Designing a minibinder for a pyridoxamine 5'-phosphate oxidase family protein

Our target is a pyridoxamine 5'-phosphate oxidase family protein from Pseudomonadota.

Here is its sequence: MKVESQQNHDLTQLSKLIENIPVCMLSSIDASGALVSRPMAPLEMTYDGAIWFFTDLNSGKVGHLECANLSFVSESNGTYVSISGAAEICQDQVHVENLWTPFARPWFPDGPQSNNIGLLKFLPNAAEYWDAPHSKLVRIFAVAASVIASKPVGMGDHDTLTSLTKPVQNSIDRQII

And here is the starting minibinder: GKEKKMSKDEKMTKKEYMRSFEQSYAMAIIMLADAIDNGDEEAEKKAKELIEALKELFKEYEKNNPQ

Backbone model:
């Protein structure tokens, strides 16, 4: 995976855990409400921590993208990473061309100008890994639900734990445009 | 000699295309294994075609980019 310099230490730590794992599992909720998973090839981790994939715009297989998870596993390295977040479909021809490799052609025979090629953008909200030597799950980061929703709903009394989300997501939205 | 031009304008370094090939090949192998486990003959045929296409692309790139 191509990895840009990350905006903060937590995302940098995440990138080092996953950058050399060639395939991950994307889990999401389909139209029937079932939790489903599929293998995905991560292409890039951008400055804001977003993880990008090619997707077939005609497949229509992903139901609800606001609740998604990426699982990265390397059994040989003892690496087990879970990333919770949201995903969206993006049509950005310039970005497709920048990520294009000849080895994508068997999936997209018409090349980077294929009418059916798009991008799936996964935005991390939380990341955890299994620390096998200490037999424990380690949380790298988590974004408070009220910050994500932009509406404080049902959170009760809690302190804002981090400001990690504000400057990153705004910067990425402008870069895409 | 052979290192005189390692420009991004030539798209991919050897390390980059090896990594990209390995990723695509891993995806195709996972599709093949899944198709076999589920007894899905059409998916199995498609996965085999992807694997062969990837092998041919890799050979072609090596011929055109000797390093």

All the structures and effects we discuss are predicted rather than measured, and real binding may differ.

The first trial is Gln23Ile/Met27Leu, in the binder's second helix. Gln23 hydrogen-bonds to the backbone of target Pro22 and Pro42 and rests against Pro22 and Ala41. Binder Met27 lies among the target's Val23, Pro39, Met40, Ala41 and Trp107. The variant ranks far worse than the starting design, which remains our incumbent, the best so far. It cannot be placed reliably on the target. Isoleucine's side chain cannot form hydrogen bonds, which is a plausible cause, but we cannot separate the two mutations.

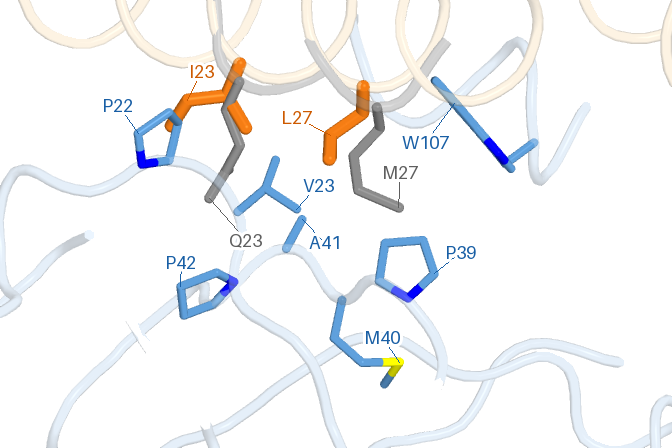
Gln23Ile/Met27Leu is overlaid on the earlier pose, with old side chains gray, new ones orange, and target residues, including Pro22, Pro42 and Trp107, blue. Each close-up shows one of several predicted models, with close polar atoms joined by dashes; a bond that most other predictions lack is treated as absent in the text.

Next comes Ile30Ala, further along that helix, where the isoleucine touches target Val23 and Pro39. This is a far poorer predicted binder. Again no dependable complex emerges, so we can only infer that the starting interface is too marginal to spare that nonpolar contact.

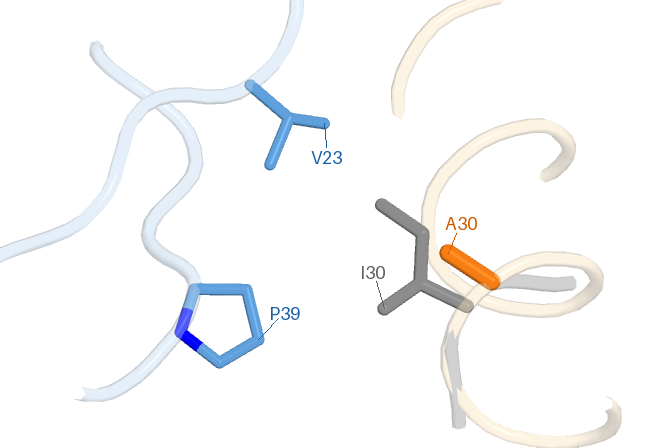
Ile30Ala is overlaid on the earlier pose beside target Val23 and Pro39.

Asp34Glu lengthens an acidic side chain in the second helix that has no lasting contact with the target. The mutation is expected to hurt. Glutamate finds no partner either, so the contacts don't tell us why.

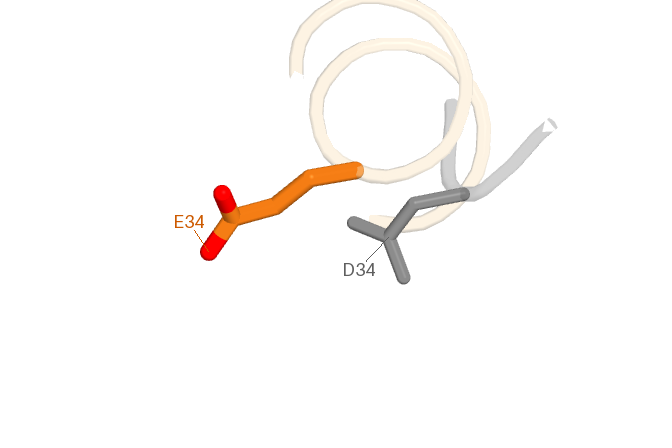
Asp34Glu is shown with no target residue close enough to draw.

With Lys5Ile we move to the first helix, and a lysine that does not engage the target. It ranks about level with the incumbent and is not kept. Isoleucine also stays off the target, which probably explains the indifference.

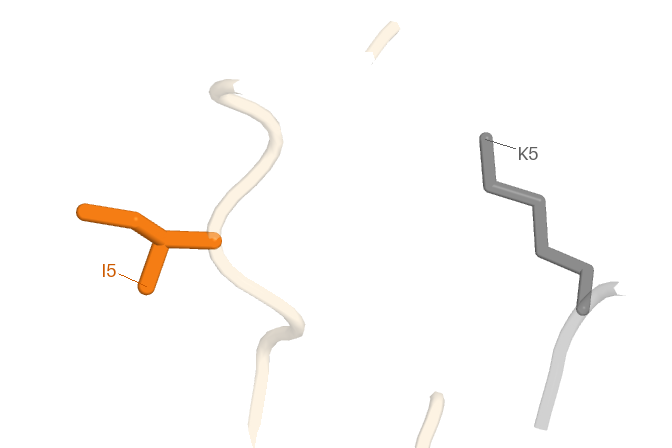
Lys5Ile is shown with the old binder overlaid on the new pose and no target residue nearby.

Now take Lys5Ile/Ser24Phe/Met27Leu. Lys5 is outside the interface, and Met27 occupies the patch between target Val23 and Trp107. Ser24, in the binder's second helix, hydrogen-bonds to the backbone of target Phe103 and touches Phe103 and Trp107. The combination ranks better, and all three mutations enter the incumbent.

Binder Phe24 gives up the hydrogen bond but reaches target Leu43, Thr101, Phe103, Ala104 and Trp107, while Leu27 retains target Val23, Pro39 and Trp107. An aromatic ring plausibly fills this largely nonpolar site better than serine can, although no variant isolates it. Leu27 is acceptable here, which makes Gln23Ile the likelier culprit in our first trial.

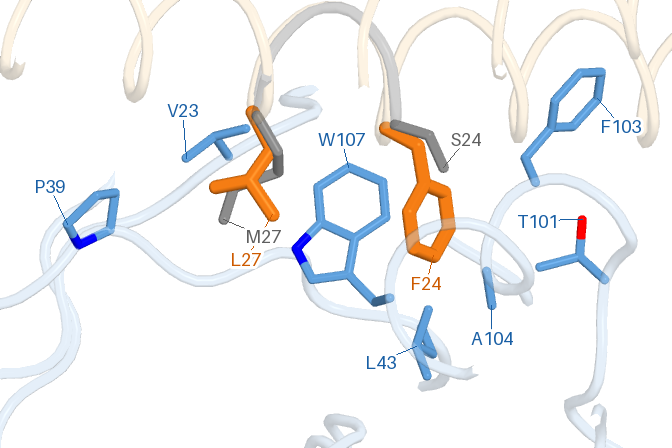
Ser24Phe and Met27Leu appear among target Val23, Pro39, Leu43, Thr101, Phe103, Ala104 and Trp107.

Ala26Gly/Leu57Tyr involves two helices. Ala26, in the second, just grazes target Pro22 and Val23, and Leu57, in the third, leans on target Phe103 and Pro106. Together they are expected to hurt badly. The prediction settles on no reliable arrangement. Glycine may loosen the helix, or tyrosine may be too bulky for the leucine's place.

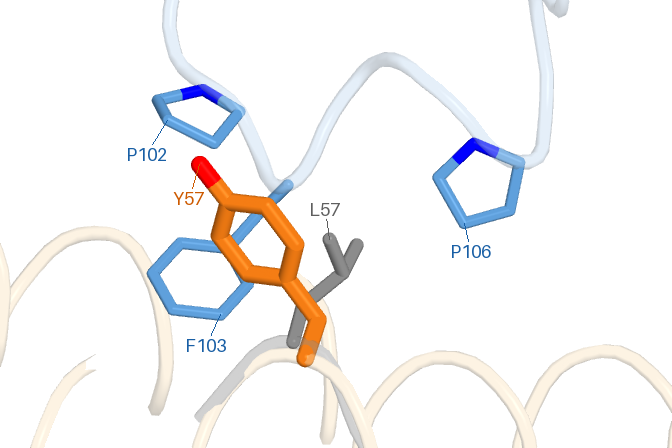
Leu57Tyr is overlaid on the earlier pose near target Pro102, Phe103 and Pro106.

Ile30Ser takes us back to the isoleucine against target Val23 and Pro39. The result is a poorer predicted binder. Serine touches target Arg38 and hydrogen-bonds to the backbone of Pro39, and the binder shifts. Some contacts appear, including one between binder Phe24 and target Phe54, but binder Gln23 loses its hold on target Pro22, and binder Tyr17 leaves target Pro102. The new contacts apparently don't repay what the shift costs.

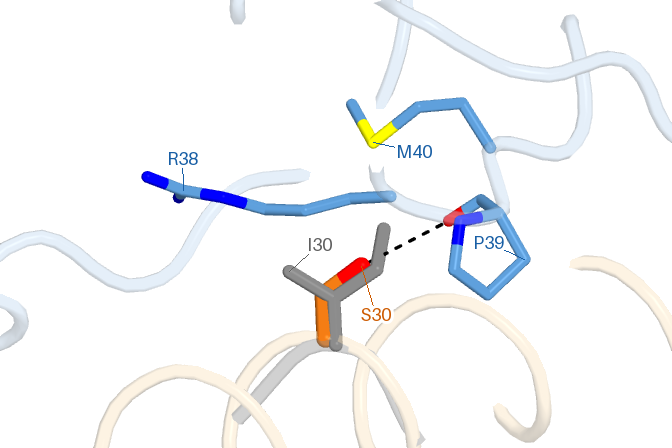
Ile30Ser appears by target Arg38, Pro39 and Met40, with the old binder overlaid on the new pose.

What about Ile30Leu, at the same contact with target Val23 and Pro39? The ranking is essentially unchanged, so the incumbent stays. Leucine touches only Pro39, suggesting that this position need not reach Val23 in the present design.

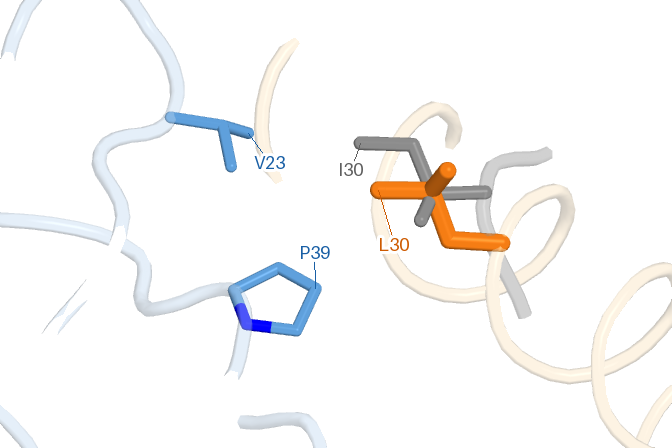
Ile30Leu is shown beside target Val23 and Pro39.

Arg19Trp/Gln23Tyr/Ile30Tyr puts three aromatic residues along the second helix. Arg19 only brushes target Met1, Glu19 and Asn20. Gln23 bonds to the target backbone at Pro22 and Pro42, and Ile30 meets target Val23 and Pro39. This design ranks far worse. Trp19 reaches target Met1, Pro42 and Leu43, and Tyr30 keeps target Pro39, but Tyr23 is left touching only target Ala41. Added bulk seems a poor exchange for the glutamine's hydrogen bonds, though any of the three could contribute.

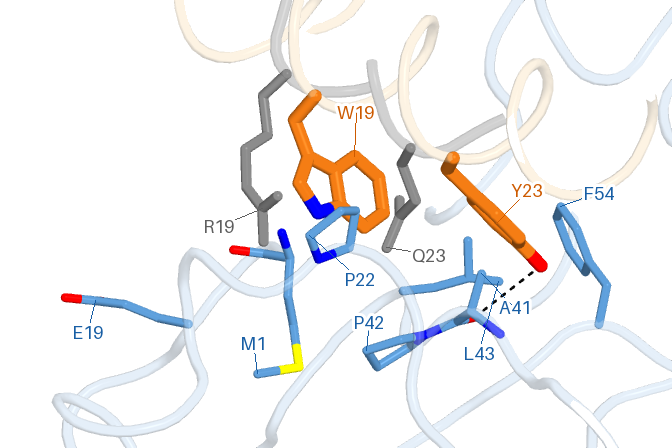
Arg19Trp and Gln23Tyr are shown with target residues including Met1, Pro22, Ala41, Pro42 and Leu43.

In Ile30Ala/Met31Gln, two neighbors in the second helix change: the isoleucine on target Val23 and Pro39, and a methionine on target Trp107. We get a better predicted binder, and it becomes the incumbent. Ala30 still touches target Pro39, and Gln31 both lies against target Trp107 and hydrogen-bonds to it. Binder Leu27 trades target Val23 for Met40.

Remember that Ile30Ala alone ranks far worse in the starting design. The new hydrogen bond may compensate, or the mutations adopted since may make isoleucine dispensable. Either way, a mutation's effect can depend on the sequence around it.

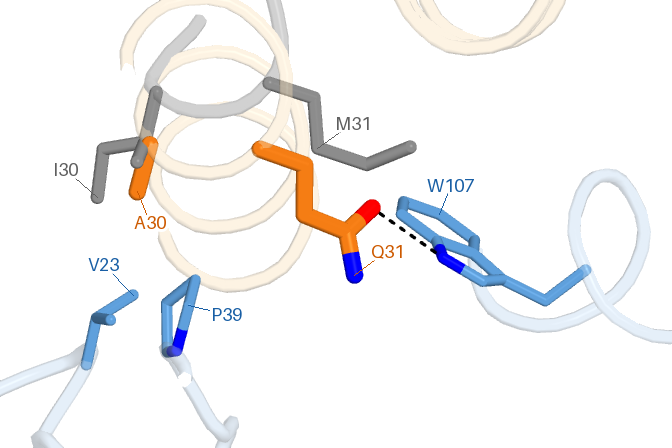
Ile30Ala/Met31Gln is shown with target Val23, Pro39 and Trp107.

Gln23Ala trims the glutamine that bonds to the backbone of target Pro22 and Pro42. On its own, it is expected to hurt a great deal. Alanine still touches target Pro22 and Ala41, but those hydrogen bonds are gone. Elsewhere, binder Arg19 gains target Asn20, while binder Ser20 loses its bond to target Thr101, and binder Ala26 and Gln31 lose packing contacts. This is our cleanest evidence that the glutamine helps hold the whole helix in position.

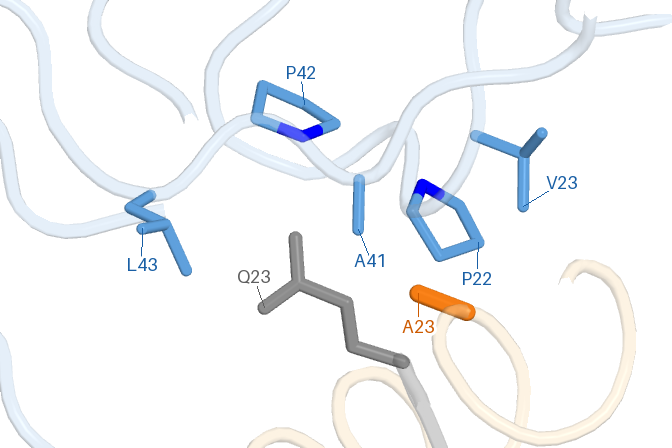
Gln23Ala appears among target Pro22, Val23, Ala41, Pro42 and Leu43.

Over in the third helix, Leu54Trp replaces a leucine nestled among target Phe103, Pro106 and Trp107. The variant is a much poorer predicted binder. For all its size, tryptophan touches only Phe103, so its rigid rings probably cannot fit where leucine does.

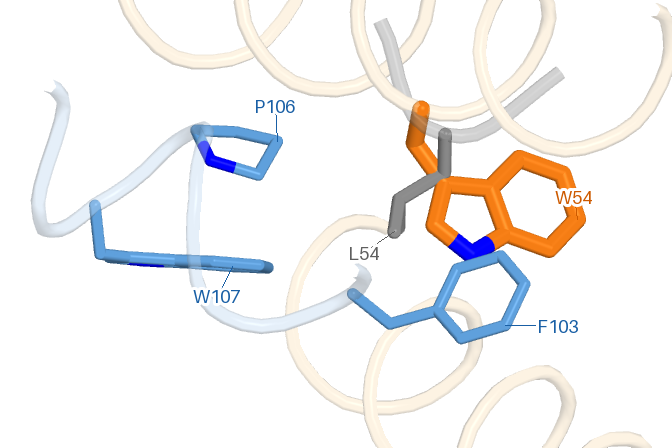
Leu54Trp is shown against target Phe103, Pro106 and Trp107.

Leu27Asn changes the second-helix residue that now contacts target Pro39, Met40 and Trp107. It ranks far worse than the incumbent. Asparagine keeps only Trp107, and the binder moves. The two side chains are similar in size, so the likely trouble is a polar amide on a nonpolar patch.

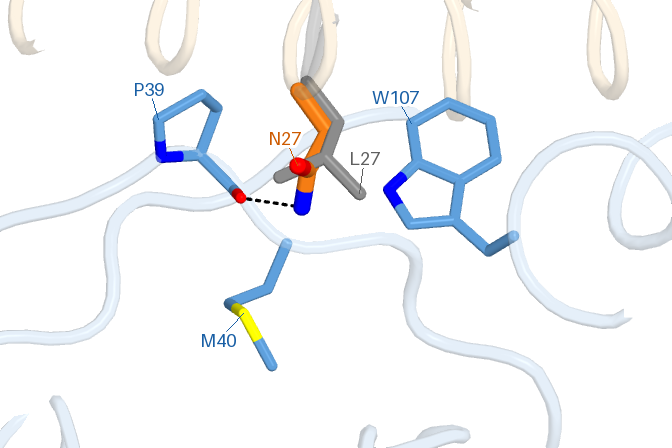
Leu27Asn appears near target Pro39, Met40 and Trp107, with the old binder overlaid on the new pose.

Consider Met12Phe/Ala28Asn/Leu54Ala. Met12, in a binder loop, skims target Pro102. Ala28, in the second helix, sits against target Trp107, and Leu54 meets target Phe103, Pro106 and Trp107. This set is expected to hurt severely. The binder adopts a different pose, in which Asn28 hydrogen-bonds to target Trp107 but neither Phe12 nor Ala54 keeps hold of the target. Losing the leucine is a reasonable suspect, though the blame may be shared.

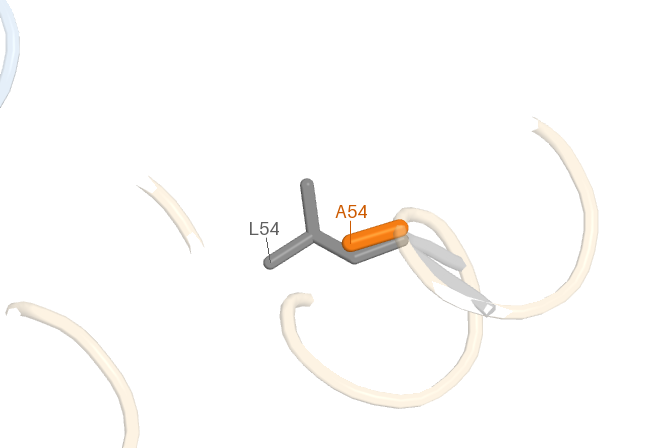
Leu54Ala is shown with the old binder overlaid on the new pose and no target residue in range.

Then we have Gln23Glu/Ala26Leu/Ala53Gly. Gln23 makes its bonds to target Pro22 and Pro42, Ala26 touches target Pro22, and Ala53, in the third helix, touches target Pro106. Here the design ranks much worse. Glu23 still touches target Pro22 but bonds to the backbone of target Met1 instead. Leu26 reaches target Pro22 and Val23, and Gly53 scarcely meets target Pro106. Glutamate's carboxylate cannot donate hydrogen bonds to backbone carbonyls as glutamine's amide can, which may explain the drop, although the other two mutations could add to it.

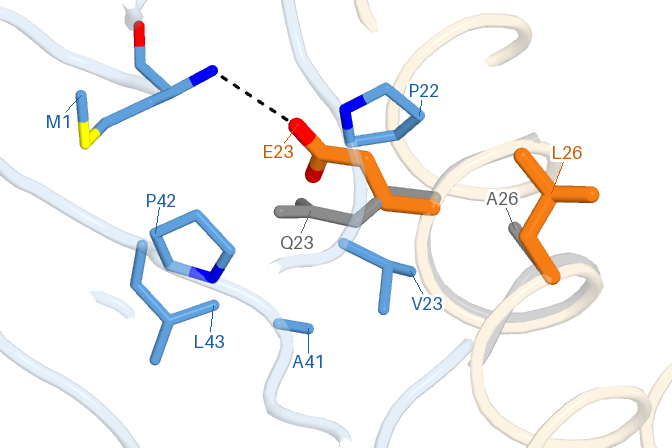
Gln23Glu and Ala26Leu appear with target Met1, Pro22, Val23, Ala41, Pro42 and Leu43.

Lys4Gln/Tyr17Lys alters a first-helix lysine with no stable target contact and a second-helix tyrosine resting on target Phe103. The pair is expected to make little difference, and we keep the incumbent. Gln4 stays off the target, Lys17 only grazes target Phe103, and binder Asp9 picks up target Pro102. Perhaps the tyrosine is dispensable because other binder residues also surround Phe103.

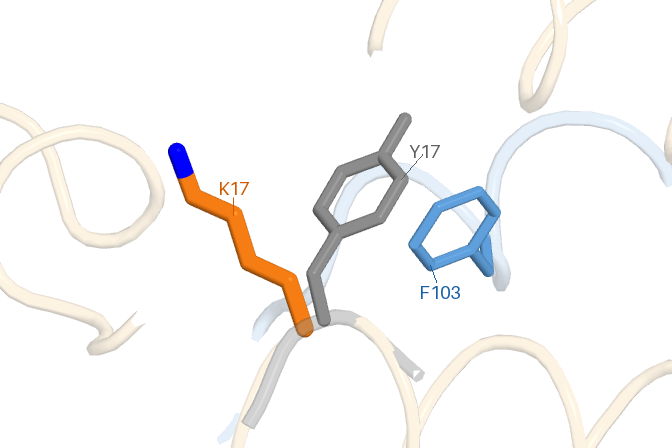
Tyr17Lys is shown next to target Phe103.

Ala33Lys adds a positive charge to the second helix, where alanine makes no sustained contact with the target. This mutation is expected to help, and it joins the incumbent. Lysine makes no sustained contact either, so the interface contacts leave the gain unexplained.

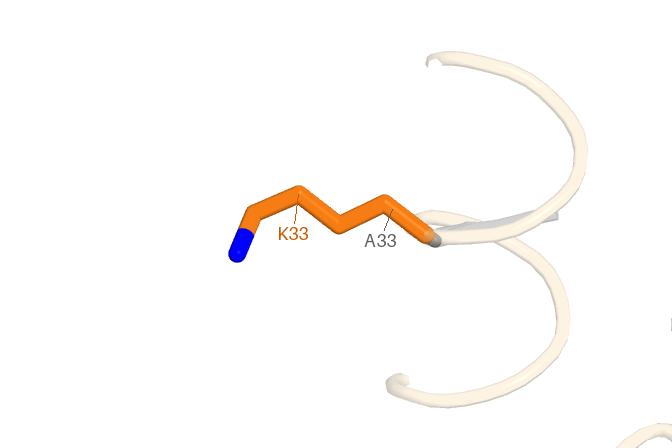
Ala33Lys is shown with no target residue near enough to include.

That gives us the best design overall, Lys5Ile/Ser24Phe/Met27Leu/Ile30Ala/Met31Gln/Ala33Lys. It ranks far better than the start, and its interface is predicted with confidence.

Its sequence is: GKEKIMSKDEKMTKKEYMRSFEQFYALAIAQLKDAIDNGDEEAEKKAKELIEALKELFKEYEKNNPQ

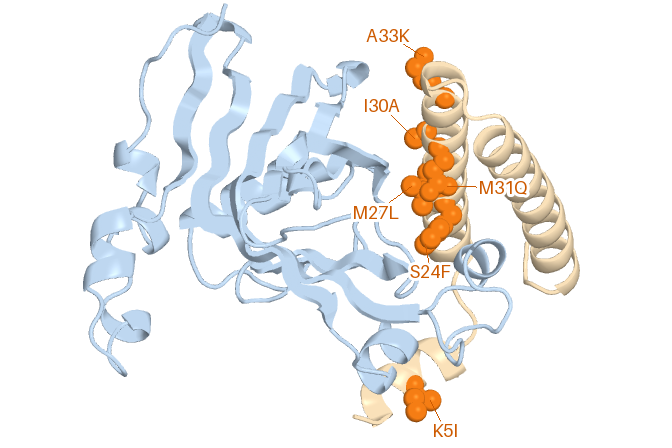
The final complex has the target in pale blue, the binder in pale orange, and side chains that differ from the start as orange spheres.

So what does this target want? The predictions favor two binder helices that enclose the target's Phe103, Pro106 and Trp107, with one also reaching across to target Pro22, Val23 and the stretch from Pro39 to Leu43. On the binder's second helix, they favor glutamine at 23 to hydrogen-bond with the target backbone, alongside Ser20 bonding to target Thr101. They also favor an aromatic ring at 24 together with a nonpolar leucine at 27, and a small alanine at 30 together with a glutamine at 31 that bonds to target Trp107. On the third helix, leucine suits position 54, within a largely nonpolar face completed by the binder's Leu50, Ala53, Leu57, Phe58 and Tyr61.

The predictions argue most clearly against removing the amide at binder position 23, putting polar asparagine at 27, or enlarging 54 to tryptophan, and less strongly against serine at 30 or glutamate at 34. Glycine in the helices, alanine at 54 and tyrosine at 57 are suspect too, though we see them only in combinations. And at position 30, they favor a small side chain only with the rest of the interface there to support it.